The target is a CHRD domain-containing protein from Bacteroidota, possibly just one domain of it. The site is a patch of short helices and loops, where proline-rich hydrophobic surface lies beside acidic side chains. The binder is a nanobody, numbered sequentially rather than by an antibody scheme.

Target: MHKNFLLLPLLALLLAFTACEKEEYTISEPESQSFKTNDLAKAHKTKDRYVADLMSLNNSGVMGQAILTLEDGMLTVHIEASGMVPNVAHAQHIHGHTDSPRASVCPPPAADTNDDGMISVAEGVPFYGGILLALTPFPVADADGNIDYTNTFEYTGDLGQLQKRVIVLHGGNFDGEFIPSLPVACGKISVKK

Starting nanobody: EVQLVESGGGLVQAGGSLRLSCAASGFIPRRNIFTWYRQAPGKEREWVAAITGRGKTAYADSVKGRFTISRDNSKNTVYLQMNSLKPEDTAVYYCNVWIILSDLGAKQYWGQGTQVTVSS

Computed backbone of the complex, before any changes:
Amino acid sequence: MHKNFLLLPLLALLLAFTACEKEEYTISEPESQSFKTNDLAKAHKTKDRYVADLMSLNNSGVMGQAILTLEDGMLTVHIEASGMVPNVAHAQHIHGHTDSPRASVCPPPAADTNDDGMISVAEGVPFYGGILLALTPFPVADADGNIDYTNTFEYTGDLGQLQKRVIVLHGGNFDGEFIPSLPVACGKISVKK
Amino acid sequence: EVQLVESGGGLVQAGGSLRLSCAASGFIPRRNIFTWYRQAPGKEREWVAAITGRGKTAYADSVKGRFTISRDNSKNTVYLQMNSLKPEDTAVYYCNVWIILSDLGAKQYWGQGTQVTVSS
Repeated sequence: MHKNFLLLPLLALLLAFTACEKEEYTISEPESQSFKTNDLAKAHKTKDRYVADLMSLNNSGVMGQAILTLEDGMLTVHIEASGMVPNVAHAQHIHGHTDSPRASVCPPPAADTNDDGMISVAEGVPFYGGILLALTPFPVADADGNIDYTNTFEYTGDLGQLQKRVIVLHGGNFDGEFIPSLPVACGKISVKK
Repeated sequence: EVQLVESGGGLVQAGGSLRLSCAASGFIPRRNIFTWYRQAPGKEREWVAAITGRGKTAYADSVKGRFTISRDNSKNTVYLQMNSLKPEDTAVYYCNVWIILSDLGAKQYWGQGTQVTVSS
């Protein structure tokens, strides 16, 4: 009697502990007031136009351009790209670092930590940072692999200075399989005019 | 829990050299990226160099040819050899490690920083 009751609770407890630690996506956030102050001060500059030239990642052949307009607290994002896998939706995000005031960069080829021939989302995070804004609804590429996307978002403090951020497009083929998360293009946002 | 401790900072004249160390404690899984950042007074932290668990490296353009990142996995230590130092290299240098948990998951740790001062 006693032995049967002890086995069930112990097994359930072990499964709960082992499952939680291996799948966590974490960006460390320092407690820094200067970080918040710097982001807010720089985000309030009067410049209202930005551009990102989207260059291929993972040999995807994807190329494009984003134009961003910030006006009256609203951010309009226009993305045109070619070389996308046709007839599927492609995730796209603004990425950045929020744990310290630093600029994102696009991942170098060295970011492929396991030499499998691709840079995964997680391998890109040390360079482009976490997701700050999902650019929804995610566009469906047309039959020729093109997207022409526009939407408007509330500009929040987490975005901070846009010129410190990058845009990443996702969804590509690798080894004959479509991988929805695969980073296929990256571009650093820079001030226009 | 992973902890990173930087050392080897100090005062050096322009044209000189320094070697920074980042000693890690705790288990570092094989899929990892160590990165050096630096932060000059009144400026934001900037990326300097990266090295993976398999020894692949990348450098910021401002330090290419002058800085070399390396690692000794038996000591859990990453090094930054800084040659031909310039006054604009003056900064607090921070070590960072990203542990790649899966294709979608990663976790990072920071060191406390070490001061490098390059006098003209």

All structures and outcomes here are a model's predictions, plausible but unmeasured. Each mutant is made from and compared with the reference, the best design so far.

## Mutant 1

In CDR2, Arg54 and Lys56 both form salt bridges with the target's Asp115. How would Arg54Thr/Lys56Ile change engagement?

Result: It weakens predicted engagement, leaving no reliable pose. Losing both positive partners of Asp115 may be the cause, though the two changes are not separated.

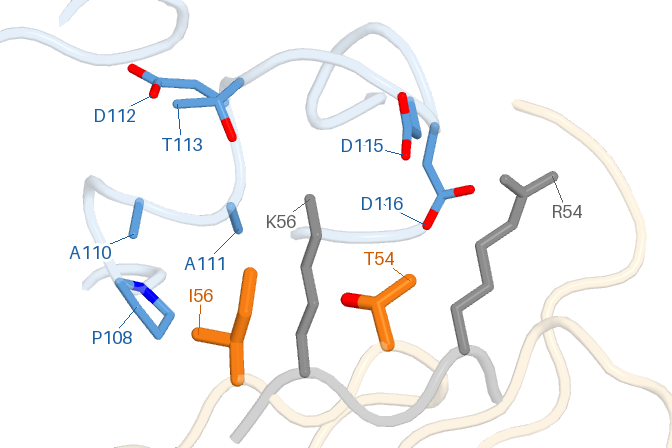
Arg54Thr/Lys56Ile near target Thr113 and Asp115, with old side chains gray, new ones orange and target residues blue. Only one of the repeated predictions is pictured each time, with dashes for its possible hydrogen bonds; a bond that most other predictions lack is treated as absent in the text.

## Mutant 2

Lys107 in CDR3 has no steady target contact. Is the Lys107Arg mutant a stronger or weaker binder?

Result: Neither, it is predicted to be about on par. Arginine forms a salt bridge with the target's Glu24, but an exposed ion pair may add little when water competes. The change is not kept.

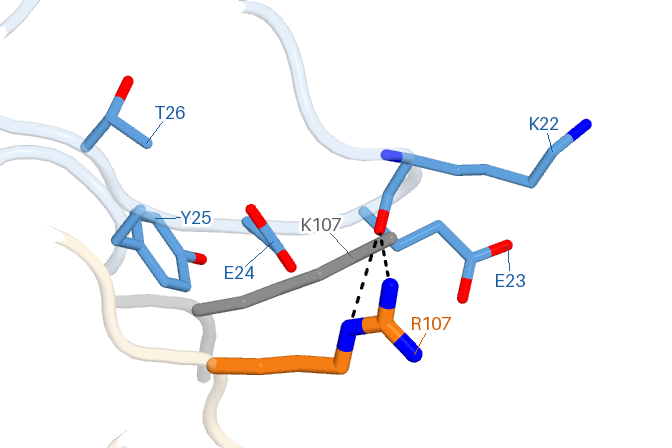
Lys107Arg near target Glu23, Glu24 and Tyr25.

## Mutant 3

Arg31 in CDR1 hydrogen-bonds to the target's Thr113 and pairs with Glu123, while Ala106 in CDR3 grazes the target's Glu24, Tyr25 and Ala122. Does Arg31Glu/Ala106Tyr leave binding unchanged?

Result: No, predicted binding goes down, and the placement becomes uncertain. Glutamate could repel Glu123, tyrosine could crowd the site, or both.

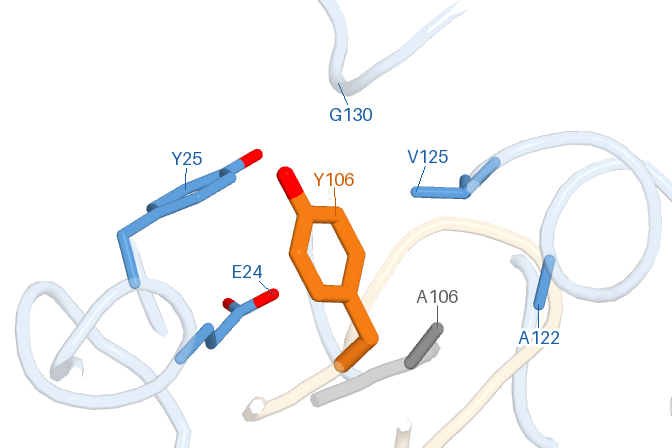
Ala106Tyr near target Glu24, Tyr25 and Ala122.

## Mutant 4

Besides its salt bridge, Arg54 hydrogen-bonds to the backbone of the target's Thr113 and rests on Asn114. How does Arg54Lys bind compared with the reference?

Result: It is modelled to bind about as the reference does, so it is set aside. The pose shifts and lysine keeps only the Asp115 contact, suggesting that the other two are dispensable.

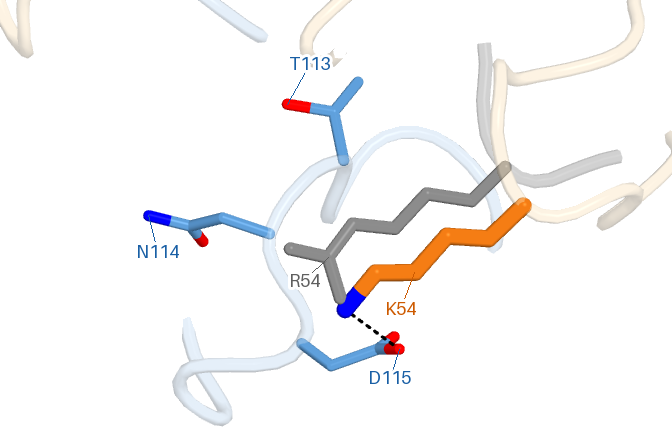
Arg54Lys near target Thr113, Asn114 and Asp115.

## Mutant 5

Ala50 in CDR2 lies against the target's Phe127. How would Ala50Ser change engagement?

Result: It strengthens predicted engagement and becomes the reference. Serine still lies against Phe127 and gains no hydrogen bond to the target, so the contacts do not explain the improvement. The binder's Asp103 now sits near a like charge, the target's Asp116.

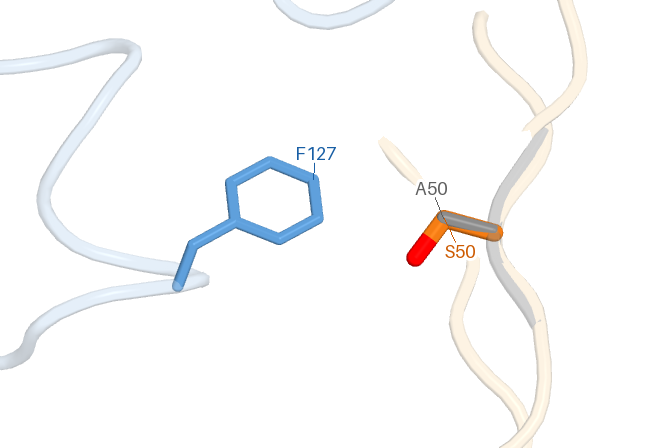
Ala50Ser beside target Phe127, with the old binder laid onto the new pose.

## Mutant 6

Arg54 still pairs with the target's Asp115. Is the Arg54Glu mutant a stronger or weaker binder?

Result: Weaker, by prediction, with no dependable pose. A carboxylate beside Asp115 probably turns attraction into repulsion.

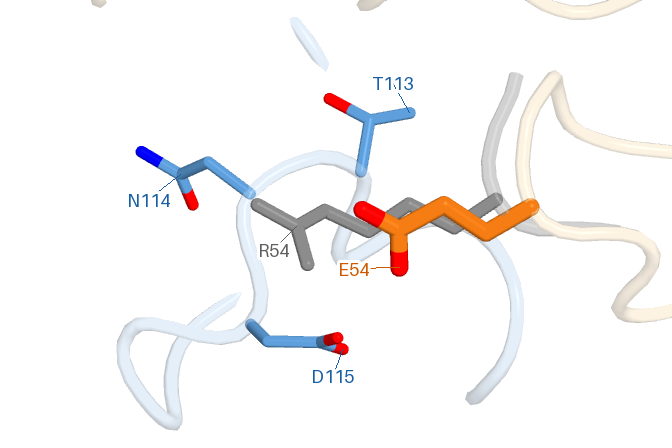
Arg54Glu near target Thr113, Asn114 and Asp115.

## Mutant 7

Thr52 in CDR2 touches the target's Thr113. Asp103 in CDR3 meets the target's Ser120, bonds backbone to backbone with Ala122 and lies near Asp116. Does Thr52Ser/Asp103Arg leave binding unchanged?

Result: No, predicted binding goes up greatly, and both changes enter the reference. Arg103 keeps the Ser120 and Ala122 contacts and reaches the target's Met118. Ser52 only brushes the target's Ala110, while the binder's Ile33 gains contact with Ala111. Relief of charge repulsion is a plausible reason, but neither change can be credited alone.

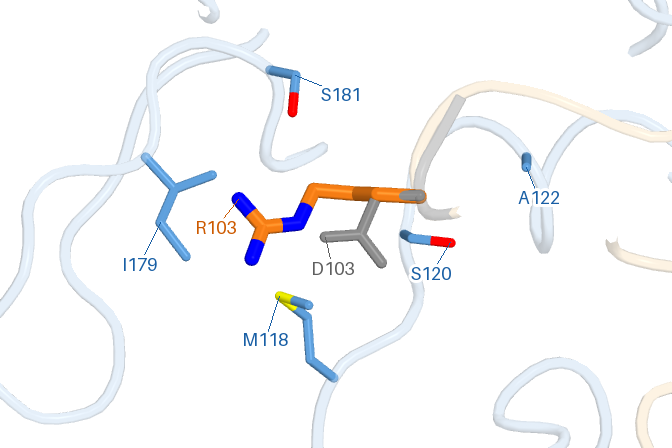
Asp103Arg near target Met118, Ser120 and Ala122.

## Mutant 8

In CDR3, Trp98 covers the target's Val125 and Pro126, and Arg103 contacts Met118, Ser120 and Ala122. How does Trp98Ile/Arg103Asp bind compared with the reference?

Result: It is expected to bind far more weakly, and cannot be placed with confidence. The mutant both removes a broad aromatic surface and restores an acid near the target's Asp116, and either could hurt.

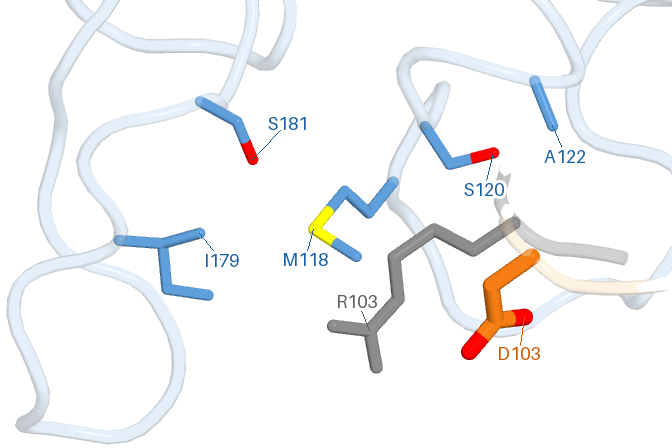
Arg103Asp near target Met118, Ser120 and Ala122.

## Mutant 9

Ala58 in CDR2 sits against the target's Pro108. How would Ala58Ile change engagement?

Result: It sharply weakens predicted engagement, and no clear pose emerges. The space beside Pro108 probably fits a methyl group but not a larger, branched side chain.

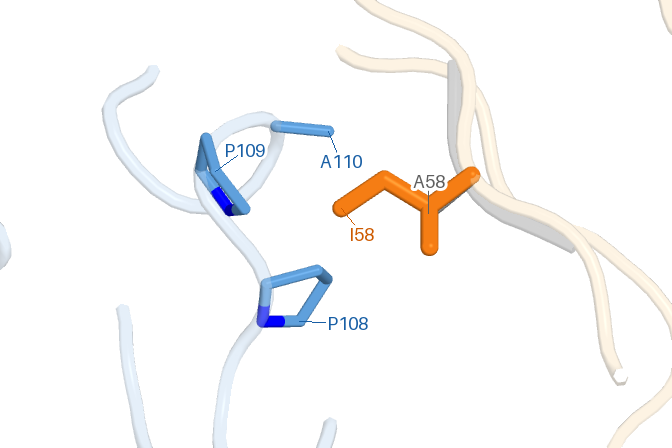
Ala58Ile near target Pro108, Pro109 and Ala110, with the mutant laid onto the earlier pose.

## Mutant 10

Trp98 rests on the target's Val125 and Pro126, while Leu101, also in CDR3, hardly reaches the target's Glu23. Is the Trp98Ile/Leu101Lys mutant a stronger or weaker binder?

Result: Much weaker in the model, without a trustworthy pose. Both mutants containing Trp98Ile fare badly, which suggests that the flat indole ring matters, although it is never replaced alone.

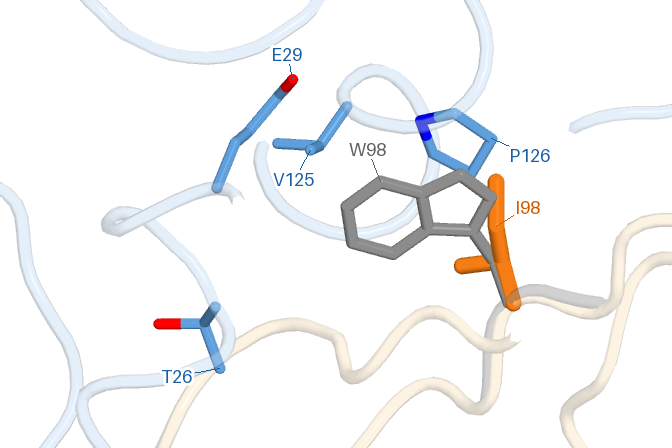
Trp98Ile near target Val125 and Pro126, with the mutant laid onto the earlier pose.

## Mutant 11

Arg54 hydrogen-bonds to the backbone of the target's Thr113 and touches Asn114 and Asp115. Does Arg54Phe leave binding unchanged?

Result: Yes, computed binding is essentially unchanged, and the reference stays. The ring lies against all three residues, so a positive charge seems optional here.

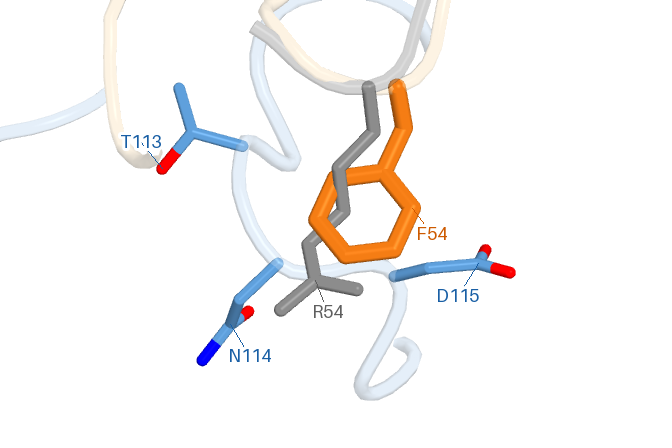
Arg54Phe near target Thr113, Asn114 and Asp115.

## Mutant 12

Gly105 in CDR3 makes only glancing contact with the target's Ala122. How does Gly105Ser bind compared with the reference?

Result: It is predicted to bind more tightly and becomes the reference. Serine itself touches little, but the binder's Leu104 and Ala106 gain backbone hydrogen bonds to the target's Ile27 and Tyr25, and Trp98 also meets Tyr25. Leu104 leaves the target's Val121, and Arg54 loses its bond to Thr113. Replacing flexible glycine may steady CDR3 for strand-like pairing.

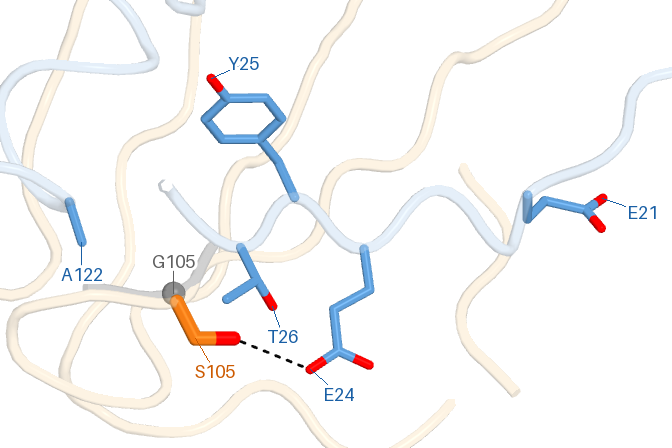
Gly105Ser near target Tyr25, Thr26 and Ala122.

## Mutant 13

Thr57 in CDR2 just brushes the target's Ala110. How would Thr57Ser change engagement?

Result: It leaves predicted engagement about the same and is not kept. Serine makes the same faint contact, so the lost methyl group probably did little.

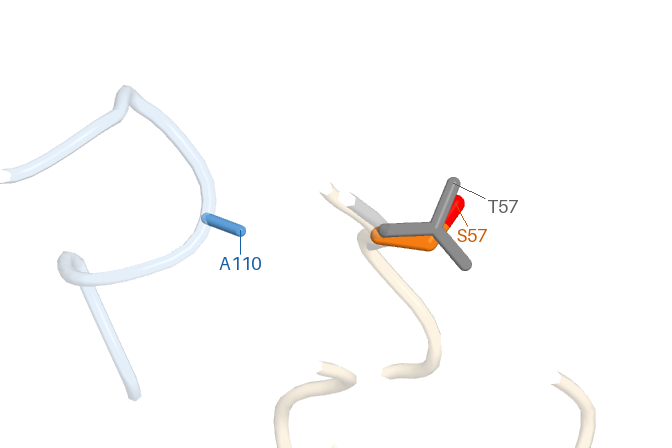
Thr57Ser beside target Ala110.

## Mutant 14

Arg54 touches the target's Asn114 and pairs with Asp115, and Lys107 now leans on the target's Glu24. Is the Arg54Ala/Lys107Arg mutant a stronger or weaker binder?

Result: Neither, the prediction puts it level with the reference, which stays. Ala54 gives up its salt bridge, while Arg107 forms one with Glu24 and touches the target's Lys22 and Glu23. The changes could offset each other, or both could be neutral.

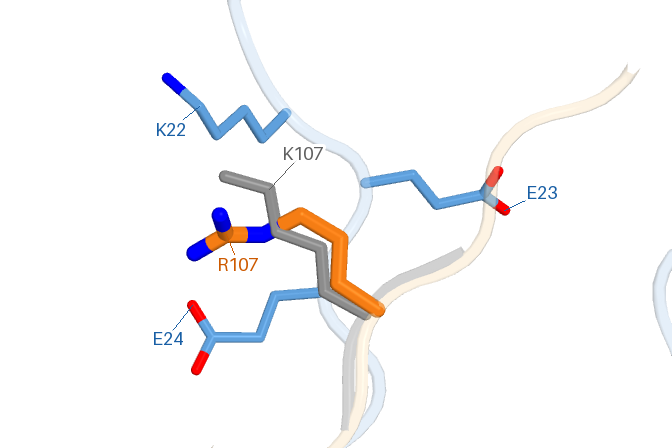
Lys107Arg near target Lys22, Glu23 and Glu24.

## Mutant 15

With Arg54 again starting against the target's Asn114 and Asp115, does Arg54Ala alone leave binding unchanged?

Result: Yes, modelled binding holds about steady, and the change is dropped. Alanine scarcely touches the target yet needs no compensation from position 107, perhaps because the binder's Lys56 can still pair with Asp115.

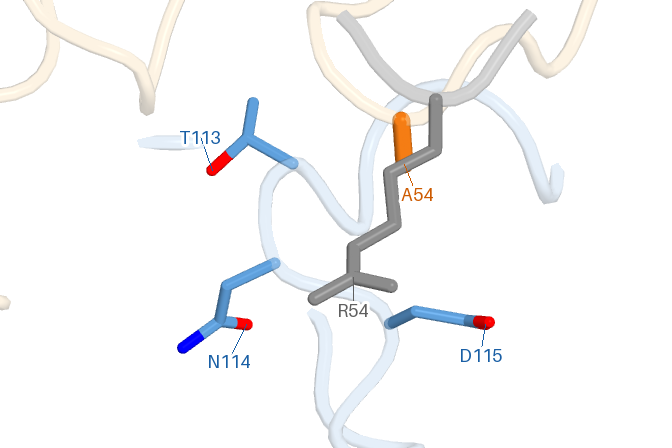
Arg54Ala near target Thr113, Asn114 and Asp115.

## Mutant 16

Lys107 leans on the target's Glu24 in the reference. How does Lys107Arg alone bind by comparison?

Result: It is predicted to bind much as the reference does and is not adopted. The Glu24 salt bridge forms again without benefit, so both changes in mutant 14 appear neutral.

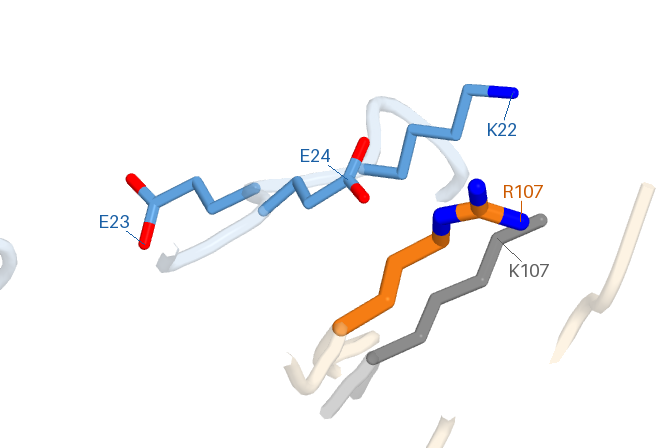
Lys107Arg alone near target Lys22, Glu23 and Glu24.

## Mutant 17

In CDR1, Arg31 engages the target's Thr113, Asn114 and Glu123, and Ile33 nestles among the target's Ala111, Thr113, Pro126 and Phe127. How would Arg31Leu/Ile33Thr change engagement?

Result: It greatly weakens predicted engagement, leaving the pose unresolved. Leucine cannot form arginine's polar bonds, and threonine offers less hydrophobic surface, but their shares of the loss are unknown.

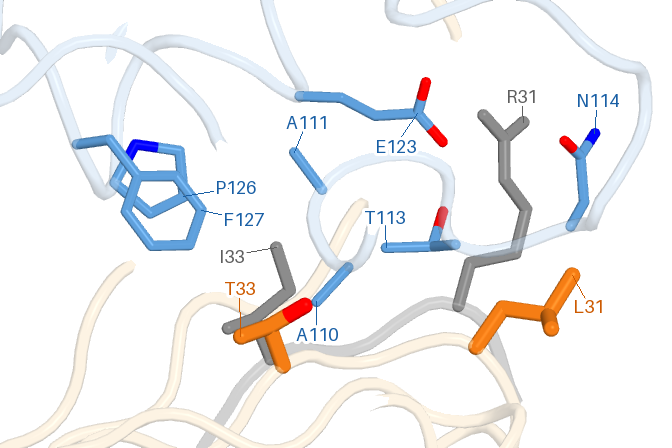
Arg31Leu/Ile33Thr near target Thr113, Glu123 and Phe127, with the mutant laid onto the earlier pose.

## What does this target want?

The best design is mutant 12, carrying Ala50Ser/Thr52Ser/Asp103Arg/Gly105Ser. It is predicted to bind far better than the start, with a confidently modelled interface.

Final nanobody: EVQLVESGGGLVQAGGSLRLSCAASGFIPRRNIFTWYRQAPGKEREWVASISGRGKTAYADSVKGRFTISRDNSKNTVYLQMNSLKPEDTAVYYCNVWIILSRLSAKQYWGQGTQVTVSS

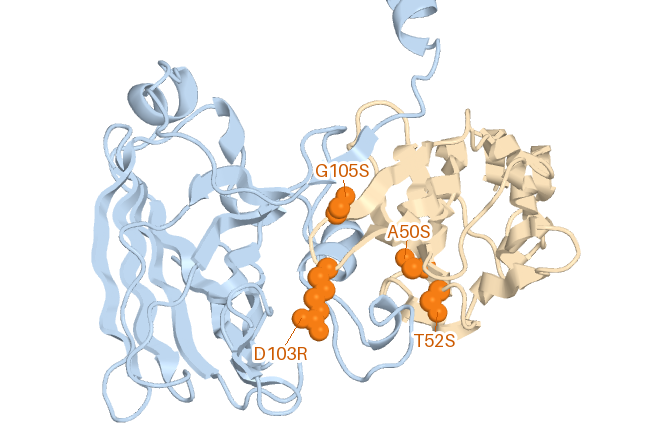
The whole final complex, with the target pale blue, the binder pale orange and side chains that differ from the start as orange spheres.

The predictions favor hydrophobic cover for the target's Pro126 and Phe127, supplied by the binder's Ile33, Trp47 and Trp98, with small residues at 50 and 58. They favor Ser52 and Arg103 as a pair, and Ser105, with CDR3 backbone bonds to the target's Tyr25 and Ile27.

Positive side chains suit the acidic rim: the binder's Arg31 meets Glu123 and Lys56 meets Asp115, though neither was changed alone. The framework contributes too, untested, with Tyr37 and Trp110 on the target's Arg102 and Glu44 paired with the target's Lys164.

Binder position 54 accepts arginine, lysine, phenylalanine or alanine, 57 takes threonine or serine, and 107 takes lysine or arginine. The predictions argue against an acid at 54 and bulk at 58. Less directly, they also argue against acids at 31 or 103 and against shrinking Ile33 or Trp98.